# Designing a minibinder for a bacterial CopG family transcriptional regulator

The target, a CopG family regulator: MPIKKEKLRLAAITILVKDRQKHSADVNRILTENGHLIMARLGVNVQRHCVSNCTAMIVVAVEGTARNIAKITKQLNGLYGIAAKASVFA

The starting binder, 90 residues long: SLEKRQRKLQNKFVDKLIAMYDAFDKFLDNQQSKKLAKELRKEMKKARKLFLKVEKELKKVEDPDLKQIFILLIEDFKELYEQAETVLNQ

Computed backbone of the complex, before any changes:
């Protein structure tokens, strides 16, 4: 019988959030839905003096299959105002 | 741009890998079903079409993070495809 167990990879997903006041909730929903894969989260509010259209950067450490990591990244990039990039350690 | 097209191709491949995995999982739960075997073979064909395009495109990918994800998804496909063929041919 074939083994359903797949190789797990470590990745950092860097997420840039345009207008964090409006779009952070959508990002948080996706991260919550994938919370079982997320080991750590760091959020950074860039543009400290910003009052509107403020950018935030979130970094999440993920453990999952290549498919899991690519799916999370796709989901994030499907959101308006969001850019996400994954760096996968082999 | 070239990178945008490469990310689109990656997203399509991820969708096909997920569909193939789901079809394989269903077949594993009911291996006597000729209908589920047929569905699995159908999804394997679809995923293989995308795999061939991804493998050809890999040579043109310059972004190292994107390239690594392409490589890992290709490995994931090859392993899943081989496992599915093995079980289908029992």
């Amino acid at each position: 019988m074939p083994i359903k167990k797949e190789k797990l990879r470590l990745a950092a997903i860097t997420i840039l959030v345009k207008d964090r006041q409006k779009h952070s909730a959508d990002v948080n929903r996706i991260l919550t839905e994938n919370g079982h894969l997320i080991m750590a989260r760091l959020g950074v509010n860039v543009q400290r003096h910003c009052v509107s259209n403020c950018t935030a950067m979130i970094v999440v450490a993920v453990e999952g299959t290549a498919r899991n990591i690519a799916k999370i990244t796709k989901q994030l990039n499907g959101l308006y105002g969001i850019a996400a990039k994954a760096s996968v350690f082999a | 741009s070239l990178e945008k097209r490469q990310r689109k191709l990656q997203n399509k491949f991820v969708d096909k890998l997920i569909a193939m995995y789901d079809a394989f999982d269903k077949f594993l739960d009911n291996q006597q079903s000729k209908k589920l075997a047929k569905e699995l073979r159908k999804e394997m064909k679809k995923a293989r079409k995308l795999f061939l395009k991804v493998e050809k495109e890999l040579k043109k990918v310059e972004d190292p993070d994107l390239k690594q994800i392409f490589i890992l998804l290709i490995e994931d496909f090859k392993e899943l495809y081989e496992q599915a063929e093995t079980v289908l041919n029992q």

The site on the target has three parts: a helix carrying A66, R67, A70, K71 and K74, strands carrying R9 and V88, and an N-terminal loop from I3 to K7. The binder meets them with its helices 1 and 3.

Every structure and binding effect described here is computed, not measured. Each step alters the best design so far, called the reference, and is judged against it.

## The faces of binder helices 1 and 3

Step 1. Binder Y21 rests against target E6 and R67, while F24 has no steady partner. Does Y21->F + F24->N improve on the reference?

Result: No, predicted binding declines sharply, and no reliable complex emerges. Losing the tyrosine hydroxyl may matter, or asparagine may destabilize helix 1; the two effects cannot be separated.

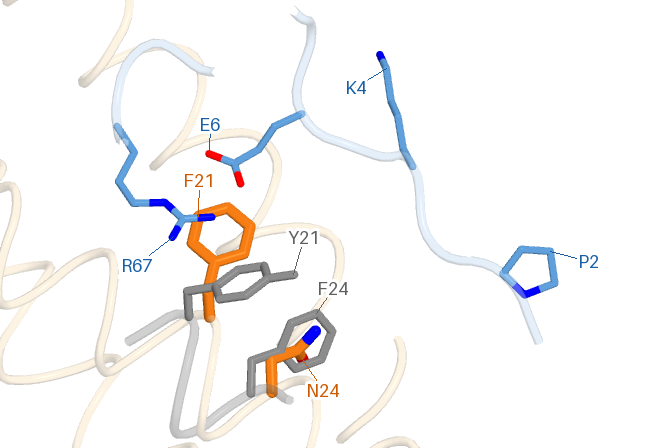
Y21->F + F24->N near target P2, K4, E6 and R67, with old side chains gray, new ones orange and target residues blue. Throughout, dashed lines are the polar contacts of just the one model drawn; only those that persist from model to model count as bonds in the text.

Step 2. Binder E75 forms a salt bridge with target R9, and F24 makes no lasting contact. Does F24->N + E75->P strengthen, weaken or preserve binding?

Result: It weakens binding greatly, by this estimate, leaving the binder's placement uncertain. Proline removes the charge and probably distorts helix 3, though F24->N, common to both steps, could also be responsible.

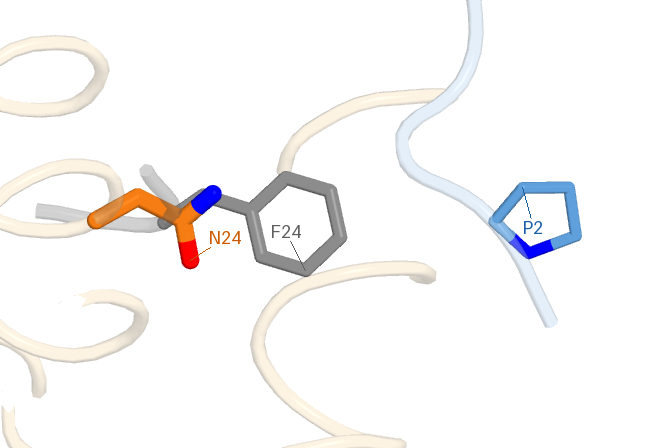
F24->N shown with target P2.

Step 3. Binder L73 lies against target A66 and A70; Q31, in a loop, has no regular target contact. Would Q31->M + L73->E hurt the binder's grip?

Result: Yes, the predicted grip is far weaker, with no dependable pose. Burying a carboxylate against two alanines is the likelier cause, although neither replacement is tested alone.

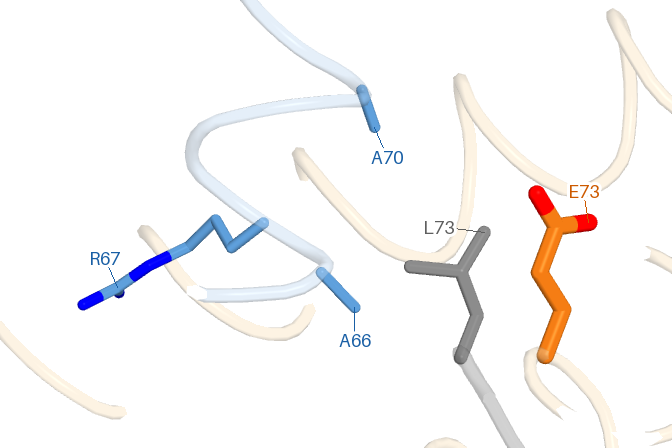
L73->E beside target A66, R67 and A70.

Step 4. Binder L72 touches target R9 and V88. Is L72->E an improvement or a regression?

Result: A large predicted regression, and the binder finds no convincing position. Glutamate might seem a natural partner for R9, but a charge beside nonpolar V88 probably costs more than that pairing returns.

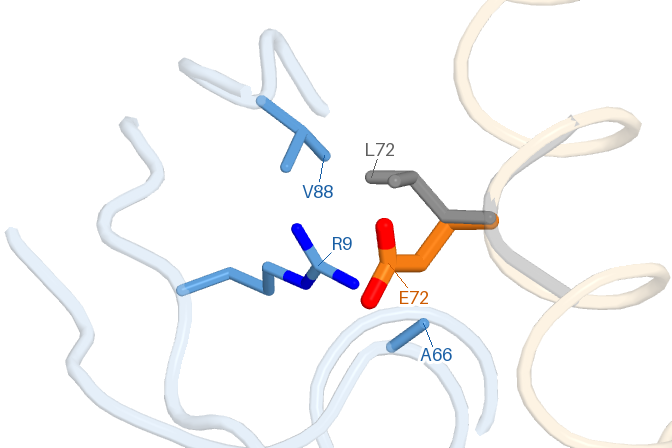
L72->E laid onto the reference pose, with target R9, A66 and V88.

## Around target R67 and V88

Step 5. Binder I18, in helix 1, sits against target R67 and K71. Does I18->L improve binding?

Result: No, computed binding falls steeply, and the complex becomes uncertain. Leucine has the same size but different branching, so the fit here may depend on shape.

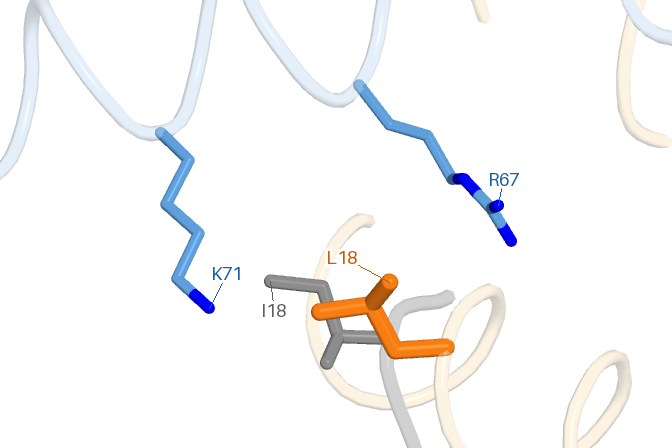
I18->L with target R67 and K71.

Step 6. Next door, binder L17 only grazes target R67. What is your estimate for L17->F: stronger, weaker or unchanged?

Result: Much stronger, by prediction, and this becomes the reference. F17 now lies against R67, and binder D76 gains a salt bridge to target R9. The ring plausibly gives the long arginine side chain a broad surface to rest on, which may settle helix 3 as well.

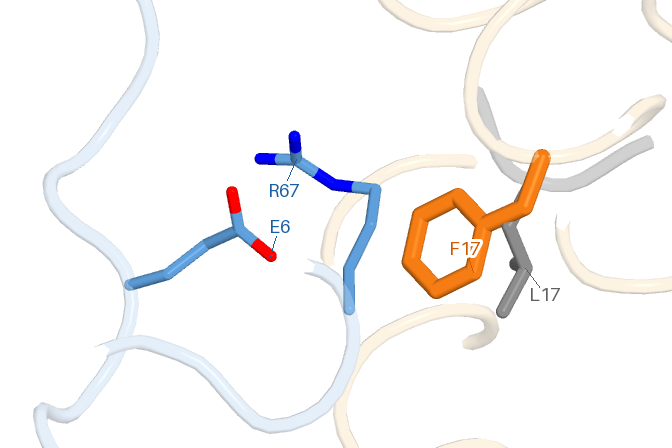
L17->F near target E6 and R67.

Step 7. Binder I69, in helix 3, contacts target V88. Would I69->M loosen the binder's hold?

Result: No, it improves the predicted hold and is carried forward. M69 keeps V88 and also reaches A66 and the target's own I69. A longer, flexible nonpolar chain seems well suited to spanning the target's strand and helix.

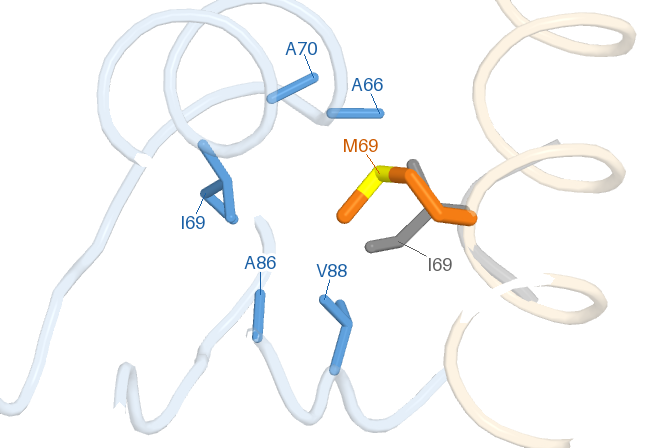
Binder I69->M among target A66, I69, A70, A86 and V88.

## The target's N-terminal loop and neighboring helix

Step 8. Binder L80, further along helix 3, leans on target I3. Is L80->Y an advance or a setback?

Result: A setback in predicted binding. Y80 merely brushes target E6, and both this position and binder Y21 lose I3. The bulky ring may fit poorly beside the loop.

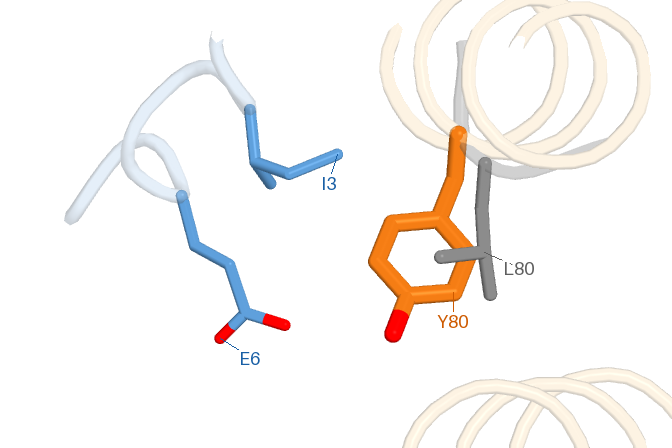
L80->Y with target I3 and E6.

Step 9. Binder Q83 now touches target K4 and hydrogen-bonds to its backbone. Does Q83->Y bind better than the reference?

Result: No, it is predicted to bind far worse, with no trustworthy pose. Tyrosine probably cannot reproduce the slim glutamine's approach to the backbone and may crowd the loop.

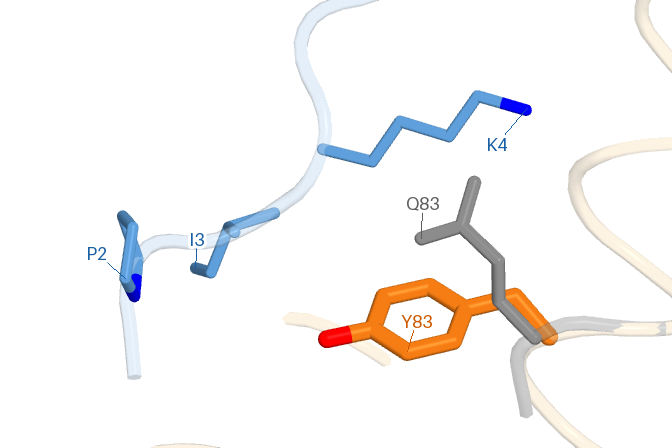
Q83->Y beside target P2, I3 and K4.

Step 10. Return to binder L80 and its contact with target I3. Does L80->K strengthen, weaken or preserve binding?

Result: It preserves binding, by this estimate, and the reference keeps leucine. K80 lies against target E6. Binder Y21 and F24 lose I3, L73 trades target A70 for R67, and T86 reaches target M1. Since I3 is released here too, that loss alone seems not to explain tyrosine's result; flexible lysine may simply be easier to accommodate.

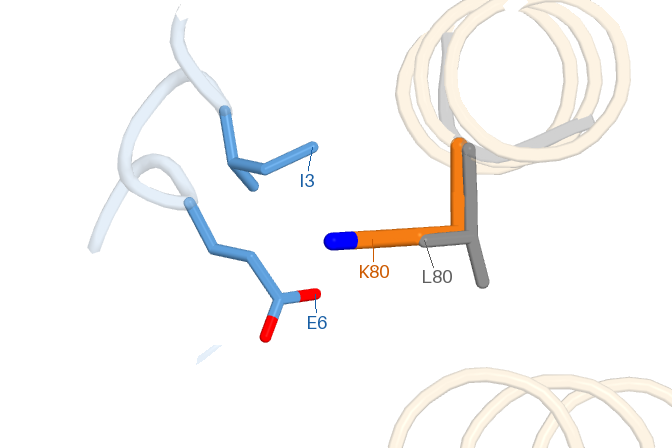
L80->K with target I3 and E6.

Step 11. Binder L73 still covers target A66 and A70. Would L73->M hurt the grip?

Result: No, binding is expected to hold steady, and L73 stays. Methionine covers the same alanines, while binder V14 shifts from target K71 to R67 and D15 settles against K74. Either nonpolar chain apparently serves this patch.

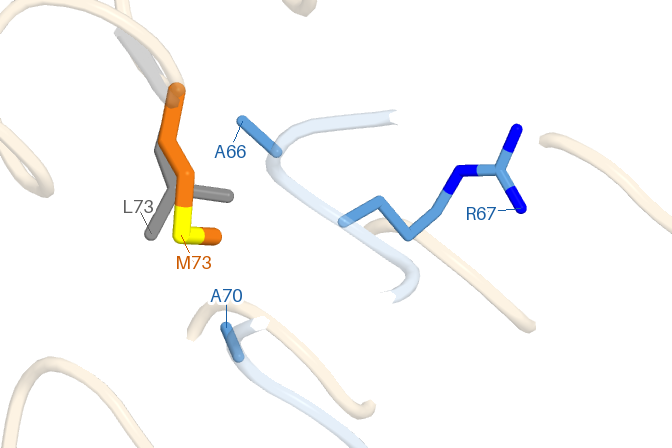
L73->M beside target A66, R67 and A70.

Step 12. Binder I18 contacts target R67 and K71, and Y21 contacts target I3, E6 and R67. Is I18->Y + Y21->D an improvement or a regression?

Result: A predicted improvement, and both replacements enter the reference. Y18 keeps the old packing and adds hydrogen bonds to target N68 and to the backbone of R67 and N68. D21 forms salt bridges with target K4 and R67, despite the like charge of E6 nearby.

The surroundings adjust too. Binder F24 moves from target I3 to K4, D25 pairs with K4, and L73 gains R67, while V14 loses A70 and Q83 loses its bond to the K4 backbone. The new polar contacts probably outweigh these losses, but neither replacement can take the credit alone.

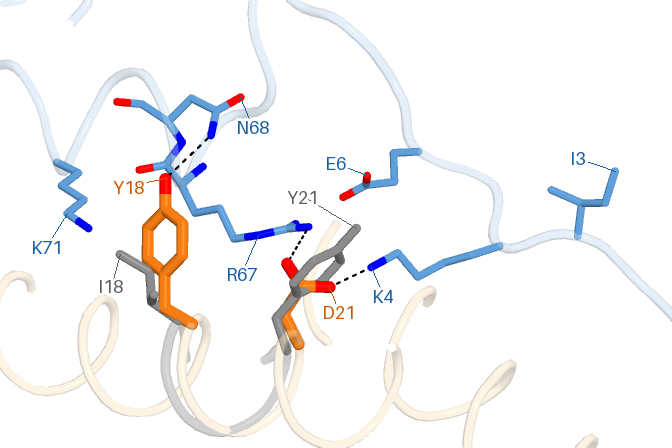
I18->Y + Y21->D among target I3, K4, E6, R67, N68 and K71.

## The target's strands and K74

Step 13. Binder D76 pairs with target R9 and hydrogen-bonds to the backbone of A66; binder V87 has no stable contact. Does D76->Y + V87->W improve binding?

Result: No, modelled binding drops heavily, and no clear pose remains. Removing the aspartate's interactions is a plausible cause, though the large tryptophan may contribute.

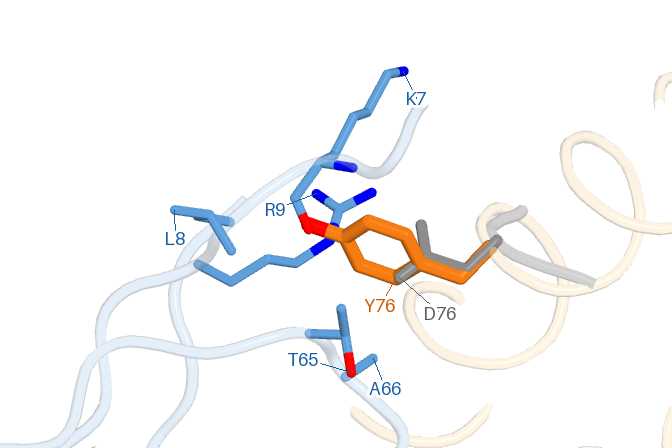
D76->Y laid onto the reference pose, with target K7, L8, R9, T65 and A66.

Step 14. Binder L72 now touches target R9, V88 and A90. Do you expect L72->S to strengthen, weaken or preserve binding?

Result: It preserves predicted binding, and the reference is unchanged. S72 touches R9 and hydrogen-bonds to it, while binder E75 and E79 lose their salt bridges to target K7. The new bond may offset the losses. Glutamate's earlier trouble therefore looks more like a matter of charge than of missing leucine, although the reference has since changed.

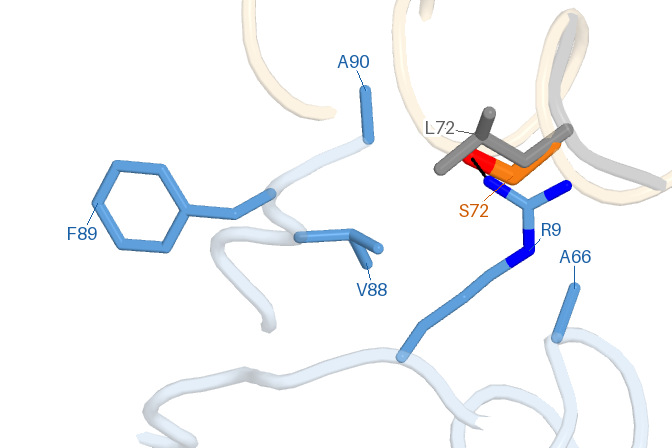
L72->S with target R9, A66, V88, F89 and A90.

Step 15. Binder N11, early in helix 1, rests on target K74. Would N11->D weaken the hold?

Result: No, the computed hold is about the same, so N11 remains. D11 touches K74 without forming a salt bridge, perhaps because binder D15 already supplies that lysine with a partner.

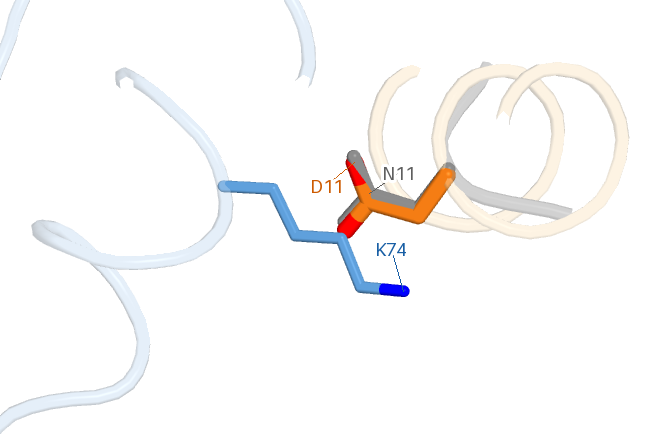
N11->D beside target K74.

Step 16. Binder M69 now nestles against target I69, A70 and V88. Is M69->R a gain or a loss against the reference?

Result: A large predicted loss. R69 hydrogen-bonds to the backbone of target A86 and still touches V88, but it leaves target I69 and A70, and binder Q68 loses V88. The hydrogen bond probably cannot repay the cost of bringing a charge into this nonpolar patch.

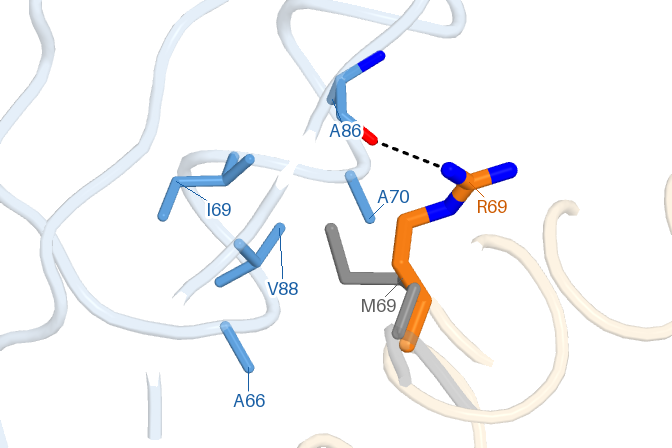
Binder M69->R among target A66, I69, A70, A86 and V88.

## The whole interface

The best design carries L17->F + I18->Y + Y21->D + I69->M. It is predicted to bind far better than the start, with a confidently modelled interface.

Its sequence: SLEKRQRKLQNKFVDKFYAMDDAFDKFLDNQQSKKLAKELRKEMKKARKLFLKVEKELKKVEDPDLKQMFILLIEDFKELYEQAETVLNQ

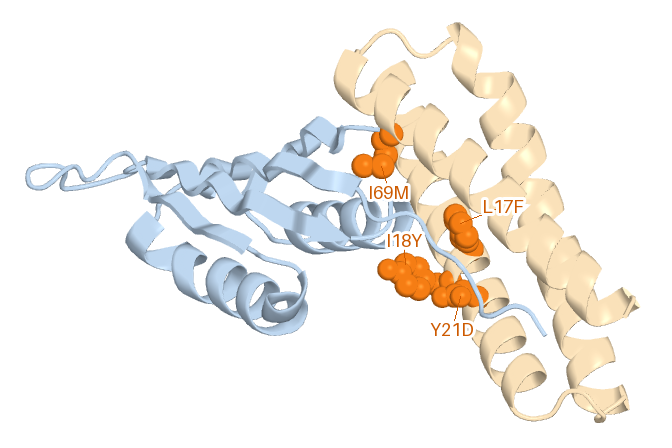
The whole final complex, with the target pale blue, the binder pale orange and side chains that differ from the start as orange spheres.

What does this target want from a binder? On helix 1, the predictions favor an aromatic ring at 17 against target R67, and tyrosine at 18 together with aspartate at 21, offering hydrogen bonds to the target helix and salt bridges to K4 and R67. On helix 3, they favor a flexible nonpolar chain at 69, leucine or methionine at 73, and glutamine at 83. The acids at 75 and 76 facing target R9 seem worth keeping, though each is changed only in a double replacement.

Other binder positions allow some freedom: 11 accepts aspartate, 72 serine and 80 lysine. The predictions disfavor arginine at 69, glutamate at 72 and probably 73, tyrosine at 80 or 83, and even the seemingly mild leucine at 18.